Redesigning a small binder against a UspA-like universal stress protein

The target is a universal stress protein UspA-like protein from Blastocatellia, and the sequence used here may be only one domain of it. Universal stress proteins are a widespread family associated with survival under stress.

Target sequence: MRILIAVDGSESSDAAVAELAQRPLPEGSEIEVVSAYESPYAMLAEPWLAVEVDYEMIEKAERERARRIVEEAATKLHNGPESHKHKVTTKVLKGVPKRAILDEAEAFKADLIILGSHGRGRLERFLLGSVSQAVATHAPCSVEIVRKPEYKTAQR

The site is a strip of mixed character. At its centre is the target strand from Ser142 to Arg147, which runs into a loop from Pro149 to Lys152. On one side lie Ala18, Glu19 and Gln22 on a helix, followed by Arg23 and Pro24 in a loop. On the other are the loop around Arg122, Leu123 and Glu124, the helix residues Ala136 and Thr137, and the turn from Ala139 to Cys141. Greasy patches therefore sit among charges of both signs.

The binder is a 70-residue minibinder built mostly of strands.

Starting binder sequence: MTVFIEAKLNEKGEPEVDVFVNEDGEIRKVEDVDVDVRVYKSDGVTIVFVRVENDDFEYDNLFAFKNPLQ

Backbone model:
């Protein structure tokens, strides 16, 4: 099974990674961990303001953050109880997240896309974010949108 | 302990849902759980909202399935 998991360092994407790490997968499955970053507004930097914006440094910072996010997620997958049964790879994507994720799912030939979802209450009561909605409706494969479980610790 | 939901569509296009917990590598099916399933269908996509709840946890996922007939 070929699984694309998209992460952004949020609690919801961390929950999606943690759930995937615990899930039994077919032996020989491949997981690609991706994070998308957008290019800064470099082409809009000619305004009348004499503001010096180092777009290259901003982009490098965004790329480096995306790299750390995918590496941390891959580490969690490597440390999971099922880690010996599958291969984990990482890739940083540049572009609008919904487009970048969909394009990578096609290039990777994903069987499943996994996203984390933020928000509270039931998923159907909130508008899905633009990334989640676009991926759920346009993906070339099945999609799972995972939320952080709420564990109940109080006894009655 | 980590809870996860497994959902699939049967041959009739109806959702089948199982709930599992993984306790330090020991996976077991949870039978004592309330499951609420809602289905939204559009041409080519079936969206399934699954909410599960018992005394120990509350959890929900969204699953999107493509039309299997191509």
């Amino acid at each position: 099974m070929r699984i694309l998991i998209a992460v952004d360092g949020s609690e919801s994407s961390d929950a999606a990674v943690a759930e995937l790490a615990q899930r039994p997968l077919p032996e020989g499955s491949e997981i690609e961990v991706v994070s998308a970053y957008e290019s800064p507004y470099a082409m809009l930097a000619e305004p009348w303001l004499a503001v010096e914006v180092d777009y290259e440094m901003i982009e490098k910072a965004e790329r480096e953050r995306a790299r750390r996010i995918v590496e941390e997620a891959a580490t969690k997958l490597h440390n999971g109880p099922e880690s010996h049964k599958h291969k984990v790879t990482t890739k940083v994507l540049k572009g609008v997240p919904k487009r970048a994720i969909l394009d990578e799912a096609e290039a990777f030939k994903a069987d499943l896309i996994i996203l984390g979802s933020h928000g509270r209450g039931r998923l159907e009561r909130f508008l899905l974010g633009s990334v989640s909605q676009a991926v759920a409706t346009h993906a070339p494969c099945s999609v799972e949108i995972v939320r952080k479980p709420e564990y109940k610790t109080a006894q009655r | 302990m980590t809870v996860f939901i497994e959902a699939k569509l049967n041959e009739k296009g109806e959702p089948e849902v199982d709930v599992f917990v993984n306790e330090d590598g020991e996976i077991r099916k949870v039978e004592d759980v309330d499951v609420d399933v809602r289905v939204y269908k559009s041409d080519g996509v079936t969206i399934v909202f699954v909410r599960v709840e018992n005394d120990d946890f509350e959890y929900d996922n969204l699953f999107a399935f493509k039309n299997p007939l191509q």

In the starting model, binder strand 6 lies along the target's strand, with backbone hydrogen bonds from Glu58, Leu62 and Ala64 to Glu150, Ile145 and Val143. Binder strand 1 covers the Glu19 to Pro24 region, and strand 5 faces Leu123, Glu124 and Lys152. The structures and the rankings below all come from computation, not from binding experiments, so whether any of these designs really binds is unknown. Each round tested one mutation on the template, meaning the best design so far.

Round 1 tested F4W, in binder strand 1. It ranked better than the starting design and became the template. Phe4 had rested against the target's Glu19 and Pro24, whereas Trp4 kept only the Glu19 contact. Elsewhere, the binder's Glu53 gained contact with Lys152, and the Tyr59 side chain gained a hydrogen bond to the backbone of Arg147. The larger aromatic surface may suit this edge, though the contacts at position 4 alone don't show why.

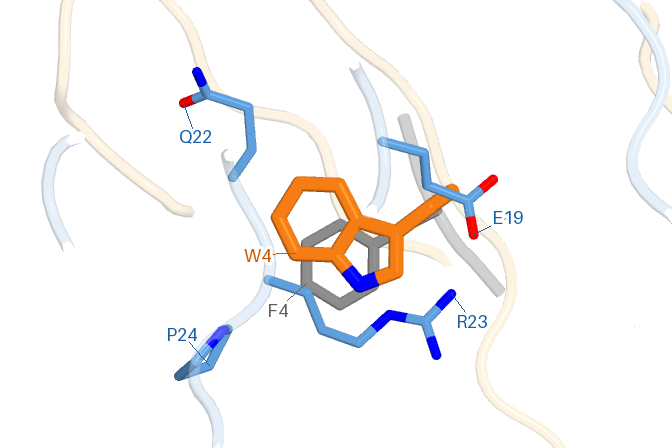
Close-up of F4W, with the old side chain in gray, the new one in orange and the target's Glu19, Gln22, Arg23 and Pro24 in blue. Throughout, dashed lines are the polar contacts of just the one model drawn; the discussion ignores those that don't recur across predictions.

Round 2 tested I47F, in strand 5. Its rank was about level with the template's, so the template stayed. Ile47 had no steady contact with the target; Phe47 reached Ala136, while the binder's Ala64 lost its packing against Val143. One contact probably offset the other.

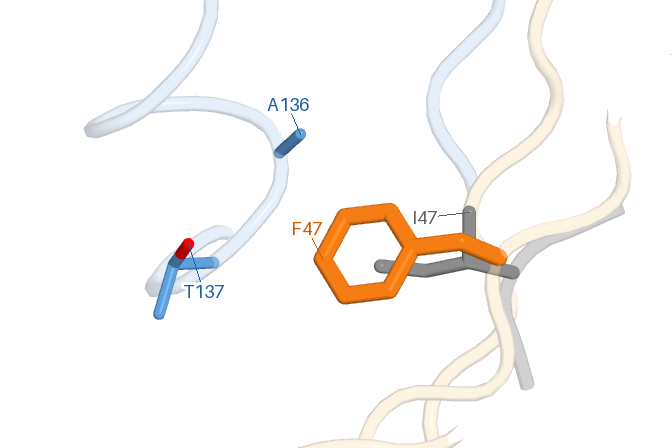
Close-up of I47F beside the target's Ala136 and Thr137.

Round 3 tested A64R, in strand 6. Predicted binding was far weaker, and the mutation was dropped. Ala64 sat against the target's Ala136 and Val143 and shared backbone hydrogen bonding with Val143. With arginine there, the model could no longer place the binder with confidence. A long, charged side chain is probably too bulky for a spot that alanine fills closely.

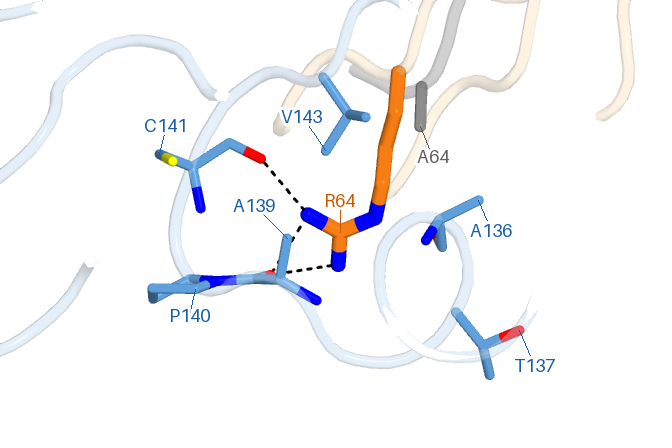
Close-up of A64R near the target's Ala136, Thr137, Ala139, Pro140, Cys141 and Val143.

Round 4 tested F49M, in strand 5. It made next to no difference to the ranking, and the template was unchanged. Phe49 touched the target's Leu123 and Glu124, and Met49 held on to Leu123 only. Methionine is also greasy, which may be enough at this position.

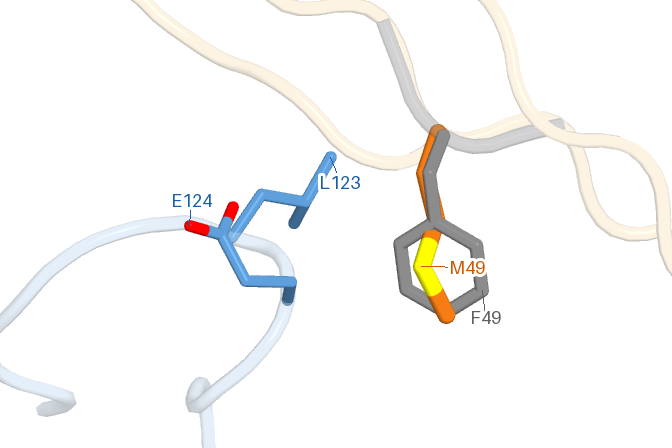
Close-up of F49M with the target's Leu123 and Glu124.

Round 5 tested Y40E, in strand 4. This mutation was predicted to improve binding, and it joined F4W in the template. Neither Tyr40 nor Glu40 had a steady contact with the target. The changes appeared elsewhere: Trp4 now also met Arg23 and Pro24, and the Asn22 side chain regained a hydrogen bond to the backbone of Gln22. The contacts don't explain the gain directly.

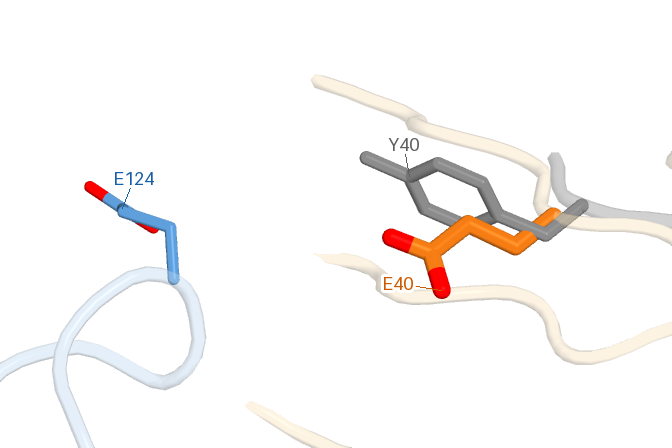
Close-up of Y40E with the target's Glu124.

Round 6 tested K66W, near the end of strand 6. It ranked worse than the template and was not kept. Lys66 had only brushed the target's Ala139 and Cys141, while Trp66 lay firmly against Pro140 and Cys141. More contact did not bring a better prediction here, perhaps because the indole is too large for the turn.

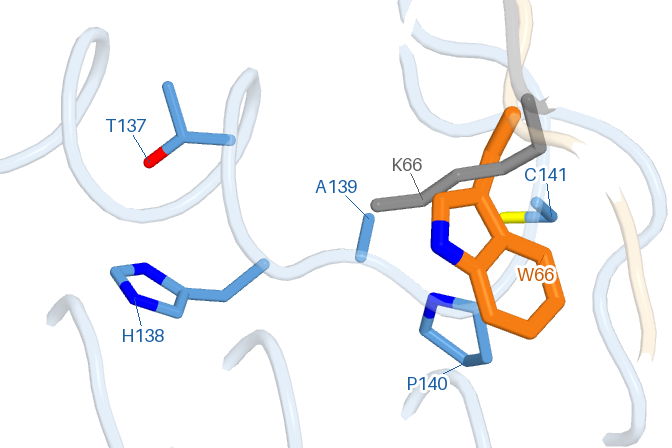
Close-up of K66W around the target's Thr137, His138, Ala139, Pro140 and Cys141.

Round 7 tested E53P, in strand 5. The mutation was predicted to impair binding severely, and the template stood. Glu53 had formed a salt bridge with the target's Lys152, which proline cannot make. Proline also tends to disrupt strands, so the loss may reflect the binder's fold as much as the missing charge. The modelled binding pose was no longer reliable.

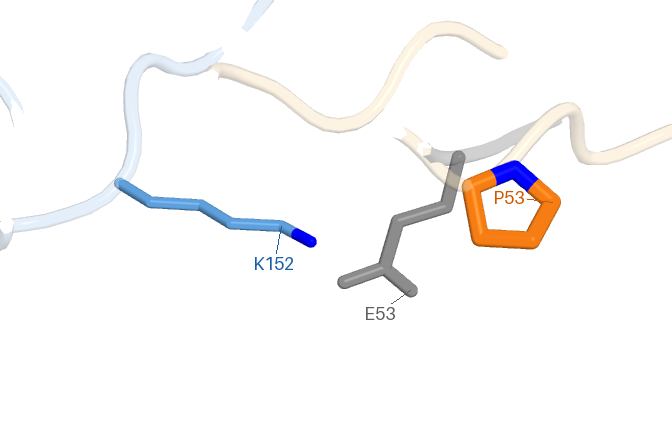
Close-up of E53P with the target's Lys152.

Round 8 returned to position 66 with K66L. It ranked about the same as the template, which was retained. Leu66 settled against Pro140 and Cys141, the same pair that Trp66 had met. Since leucine also removes the lysine's charge, and at no clear cost, tryptophan's size is the likelier cause of its poorer rank.

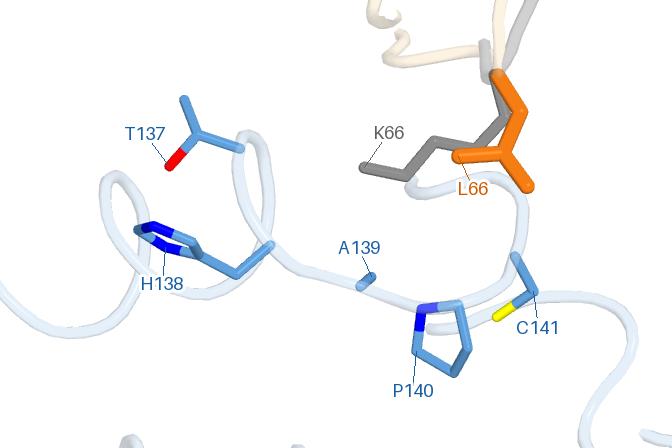
Close-up of K66L around the target's Thr137, His138, Ala139, Pro140 and Cys141.

Round 9 tested Y59K, in strand 6. Predicted binding was stronger, and the mutation was carried forward. Tyr59 had hydrogen bonded to the target's Glu19 and lain against Arg147, Lys148 and Pro149. Lys59 formed a salt bridge with Glu19, hydrogen bonded through its side chain to the backbone of Arg147, and kept Pro149. A positive charge opposite Glu19 is a plausible reason for the gain.

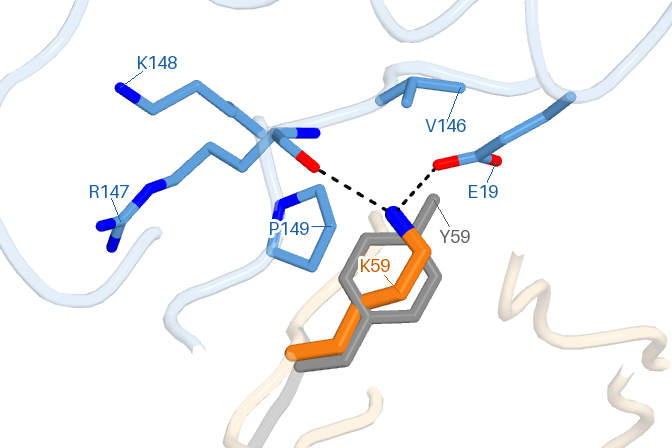
Close-up of Y59K with the target's Glu19, Val146, Arg147, Lys148 and Pro149.

Round 10 tested L62V, in the middle of strand 6. The ranking hardly moved, and the template kept leucine. Both side chains rested on the target's Leu128 and Ile145, and both kept the backbone hydrogen bonding with Ile145. Valine is smaller but still greasy, which fits the neutral result.

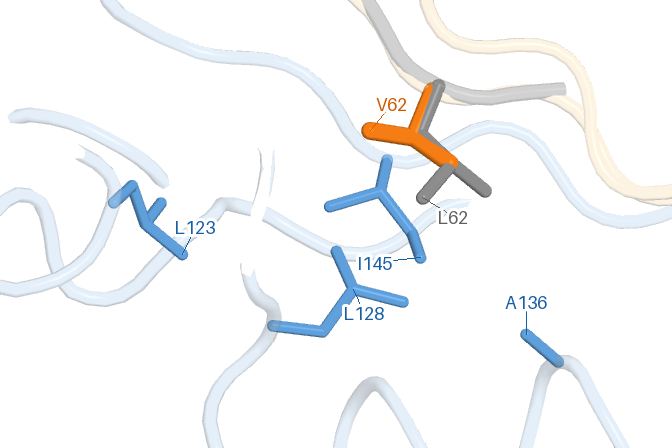
Close-up of L62V with the target's Leu123, Leu128, Ala136 and Ile145.

Round 11 tested I27Q, in strand 3. It ranked far worse and was discarded. Ile27 had packed against the target's Pro24, and with glutamine the predicted pose lost its confidence. Putting a polar side chain where a greasy one met proline probably cost favorable burial.

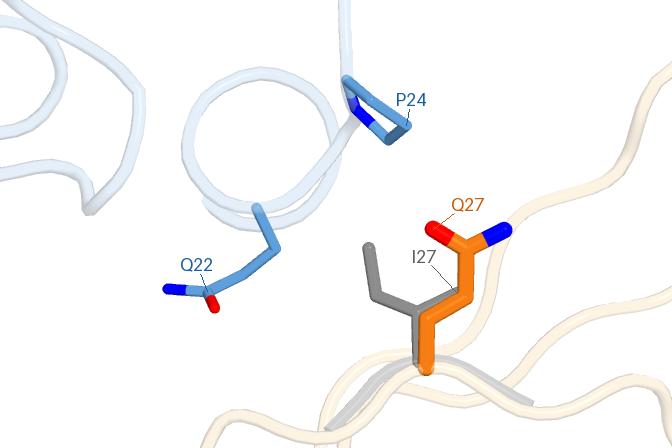
I27Q laid onto the earlier design's pose, with the target's Gln22 and Pro24.

Round 12 tested R51Y, in strand 5. The mutation was expected to hurt binding badly, so Arg51 stayed. Arg51 lay along the target's Arg122, with that arginine and Arg147 both close enough for like charges to repel. Removing the repulsion might have seemed useful, yet the tyrosine variant had no dependable pose, and the contacts do not say why.

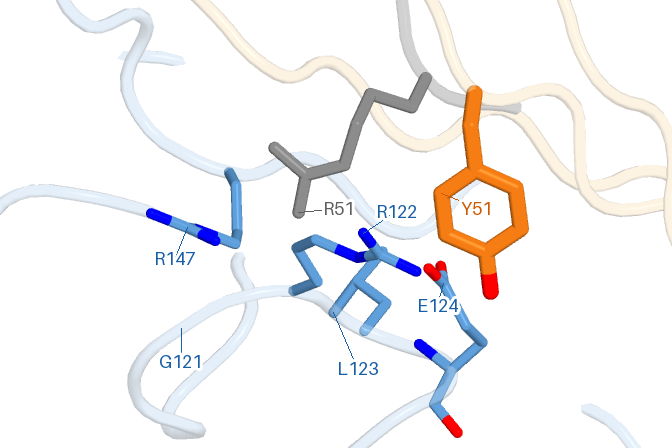
R51Y laid onto the earlier design's pose, with the target's Gly121, Arg122, Leu123, Glu124 and Arg147.

Round 13 tested F57L, at the start of strand 6. Predicted binding was much weaker, and the template was left alone. Phe57 had stacked its bulk against the target's Tyr151; with leucine, the model could not settle on a pose. Leucine is greasy too, so the aromatic ring itself may be what matters beside Tyr151.

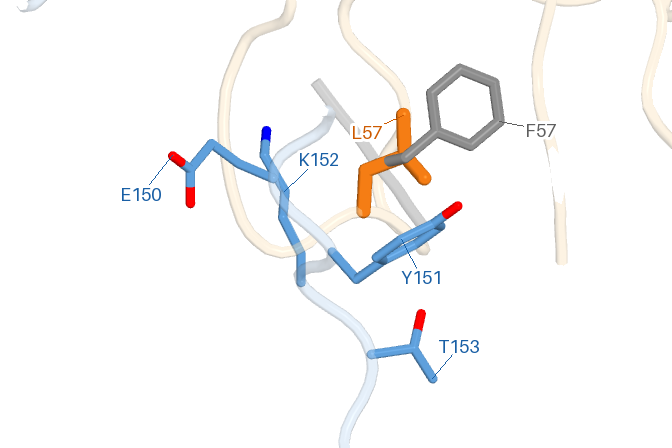
F57L laid onto the earlier design's pose, with the target's Glu150, Tyr151, Lys152 and Thr153.

Round 14 tested W4D, at the position changed in round 1. It ranked far worse, and Trp4 was kept. Trp4 had covered the target's Glu19, Gln22 and Arg23. Asp4 gained a salt bridge with Arg23 but put a second negative charge near Glu19, and the binder's Phe57 lost its contact with Tyr151. The new salt bridge probably could not repay the lost aromatic surface.

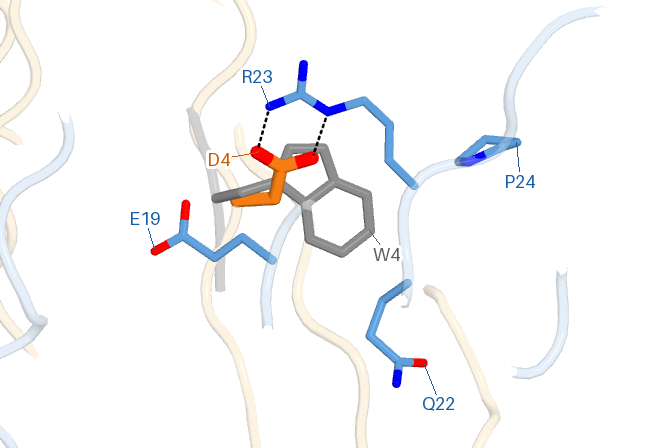
Close-up of W4D with the target's Glu19, Gln22, Arg23 and Pro24.

Round 15 tested N61S, in strand 6. It ranked worse, and the template stayed as it was. Asn61 had grazed the target's Leu123, Ile145, Val146 and Arg147, and Ser61 lost the touch on Arg147. The neighboring Asp60 also lost its backbone hydrogen bonding and packing with Arg147. The shorter side chain may support this stretch less well.

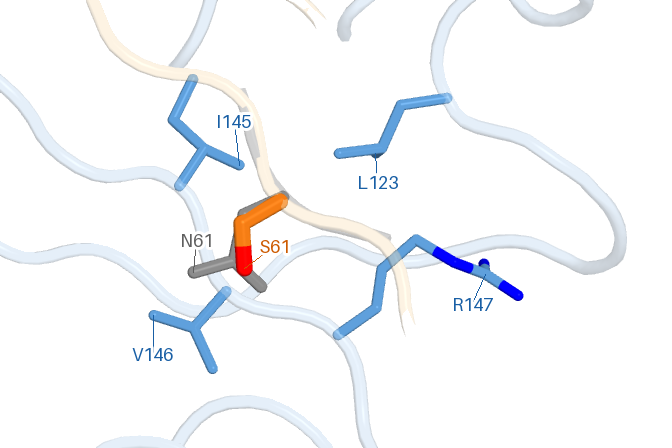
Close-up of N61S with the target's Leu123, Ile145, Val146 and Arg147.

Round 16 tested F57N. This mutation too was predicted to impair binding severely, and Phe57 remained. Asparagine is polar and has no ring to set against Tyr151, and again no trustworthy pose emerged. Together with F57L, this suggests that neither a smaller greasy group nor a polar one can stand in for phenylalanine.

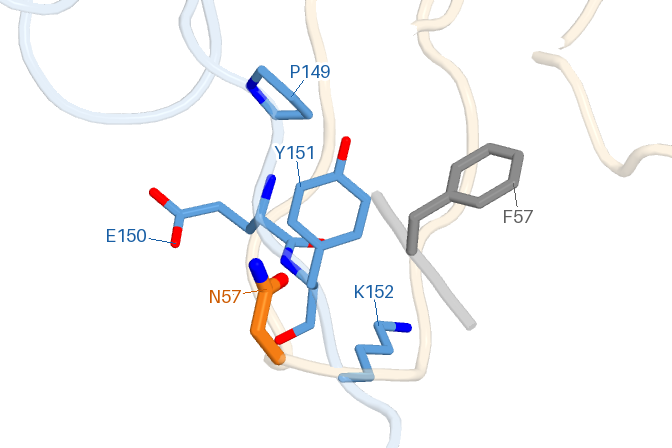
F57N laid onto the earlier design's pose, with the target's Pro149, Glu150, Tyr151 and Lys152.

Round 17 tested D55Y, in the loop before strand 6. It ranked far worse and was rejected. Asp55 had only a glancing contact with the target's Lys152, and the tyrosine variant lost the confident pose. So little contact doesn't explain so large a drop; an effect on the binder's own loop is possible.

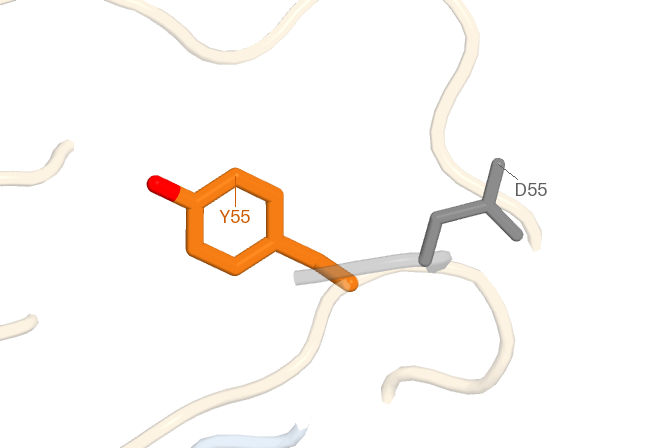
D55Y laid onto the earlier design's pose, where no target residue is close enough to be drawn.

Round 18 tested N22A, in strand 2. It ranked better and entered the template. Asn22 had hydrogen bonded to the side chain of the target's Gln22 and lain against it; Ala22 gave up the hydrogen bond but kept the packing. The bond may have been worth less than the cost of burying a polar group.

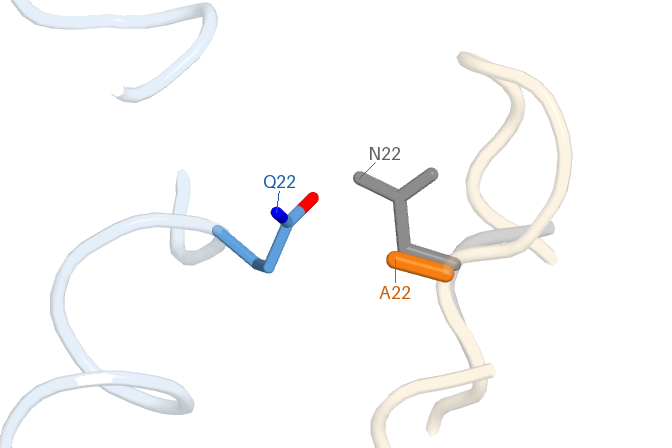
Close-up of N22A with the target's Gln22.

Round 19 tested I47F again, now on the improved template. Once more it ranked about the same, and isoleucine stayed. Ile47 had lightly touched the target's Arg125 and Thr137, while Phe47 packed against Ala136. Lys66 gained hydrogen bonds to the backbones of Thr137 and Ala139, but Ala64 again lost Val143, a similar trade to the one before.

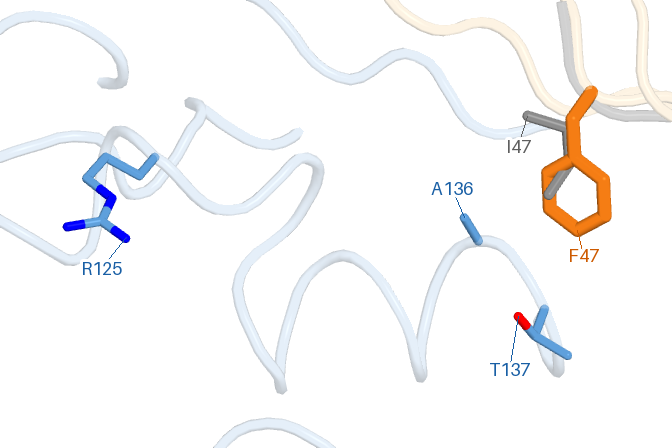
Close-up of I47F on the later template, with the target's Arg125, Ala136 and Thr137.

The best design therefore carries F4W + Y40E + Y59K + N22A, and it ranked far better than the starting binder. In its model, Glu40 forms a salt bridge with the target's Arg125, a contact not seen when Y40E was first made.

Final binder sequence: MTVWIEAKLNEKGEPEVDVFVAEDGEIRKVEDVDVDVRVEKSDGVTIVFVRVENDDFEKDNLFAFKNPLQ

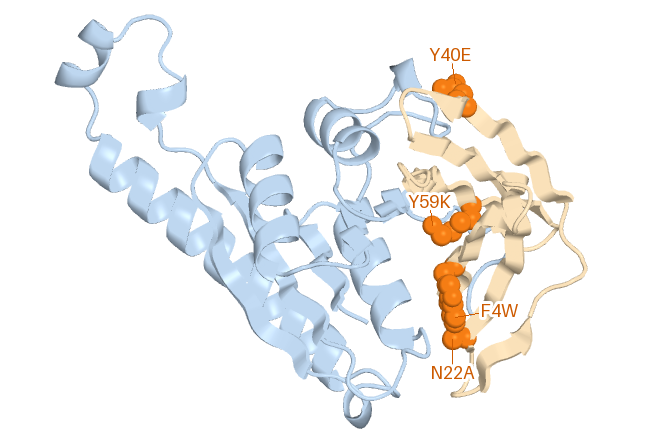
The whole final complex, with the target in pale blue, the binder in pale orange and the side chains that differ from the start shown as orange spheres.

Taken together, the predictions favor a binder that lays a strand along the target's Val143 to Arg147 and anchors both ends with aromatic side chains. At position 57, facing Tyr151, phenylalanine is strongly preferred over leucine and asparagine. At position 4, over Glu19 and Arg23, tryptophan ranks above phenylalanine, and aspartate falls far behind. Position 27 favors a greasy side chain against Pro24. Position 64 favors something small beside Ala136 and Val143, though arginine was the only alternative tried.

Charge helps where it finds its opposite. Lysine at 59 suits Glu19, and glutamate at 40 is favored near Arg125, though its benefit is less clearly explained. Glu53 pairs with Lys152, but only proline was tested there, so the value of its charge remains unproven. A hydrogen bond is no guarantee of a gain, since alanine ranked above asparagine at 22.

Positions 47, 49 and 62 tolerated the greasy swaps tried, and position 66 accepted leucine but not tryptophan. What to avoid, on these predictions, is bulk at 64 and 66, polar replacements at 27 and 57, a negative charge at 4, and proline in strand 5. Arg51, Asp55 and Asn61 are also best left alone, even though their contacts only partly explain why.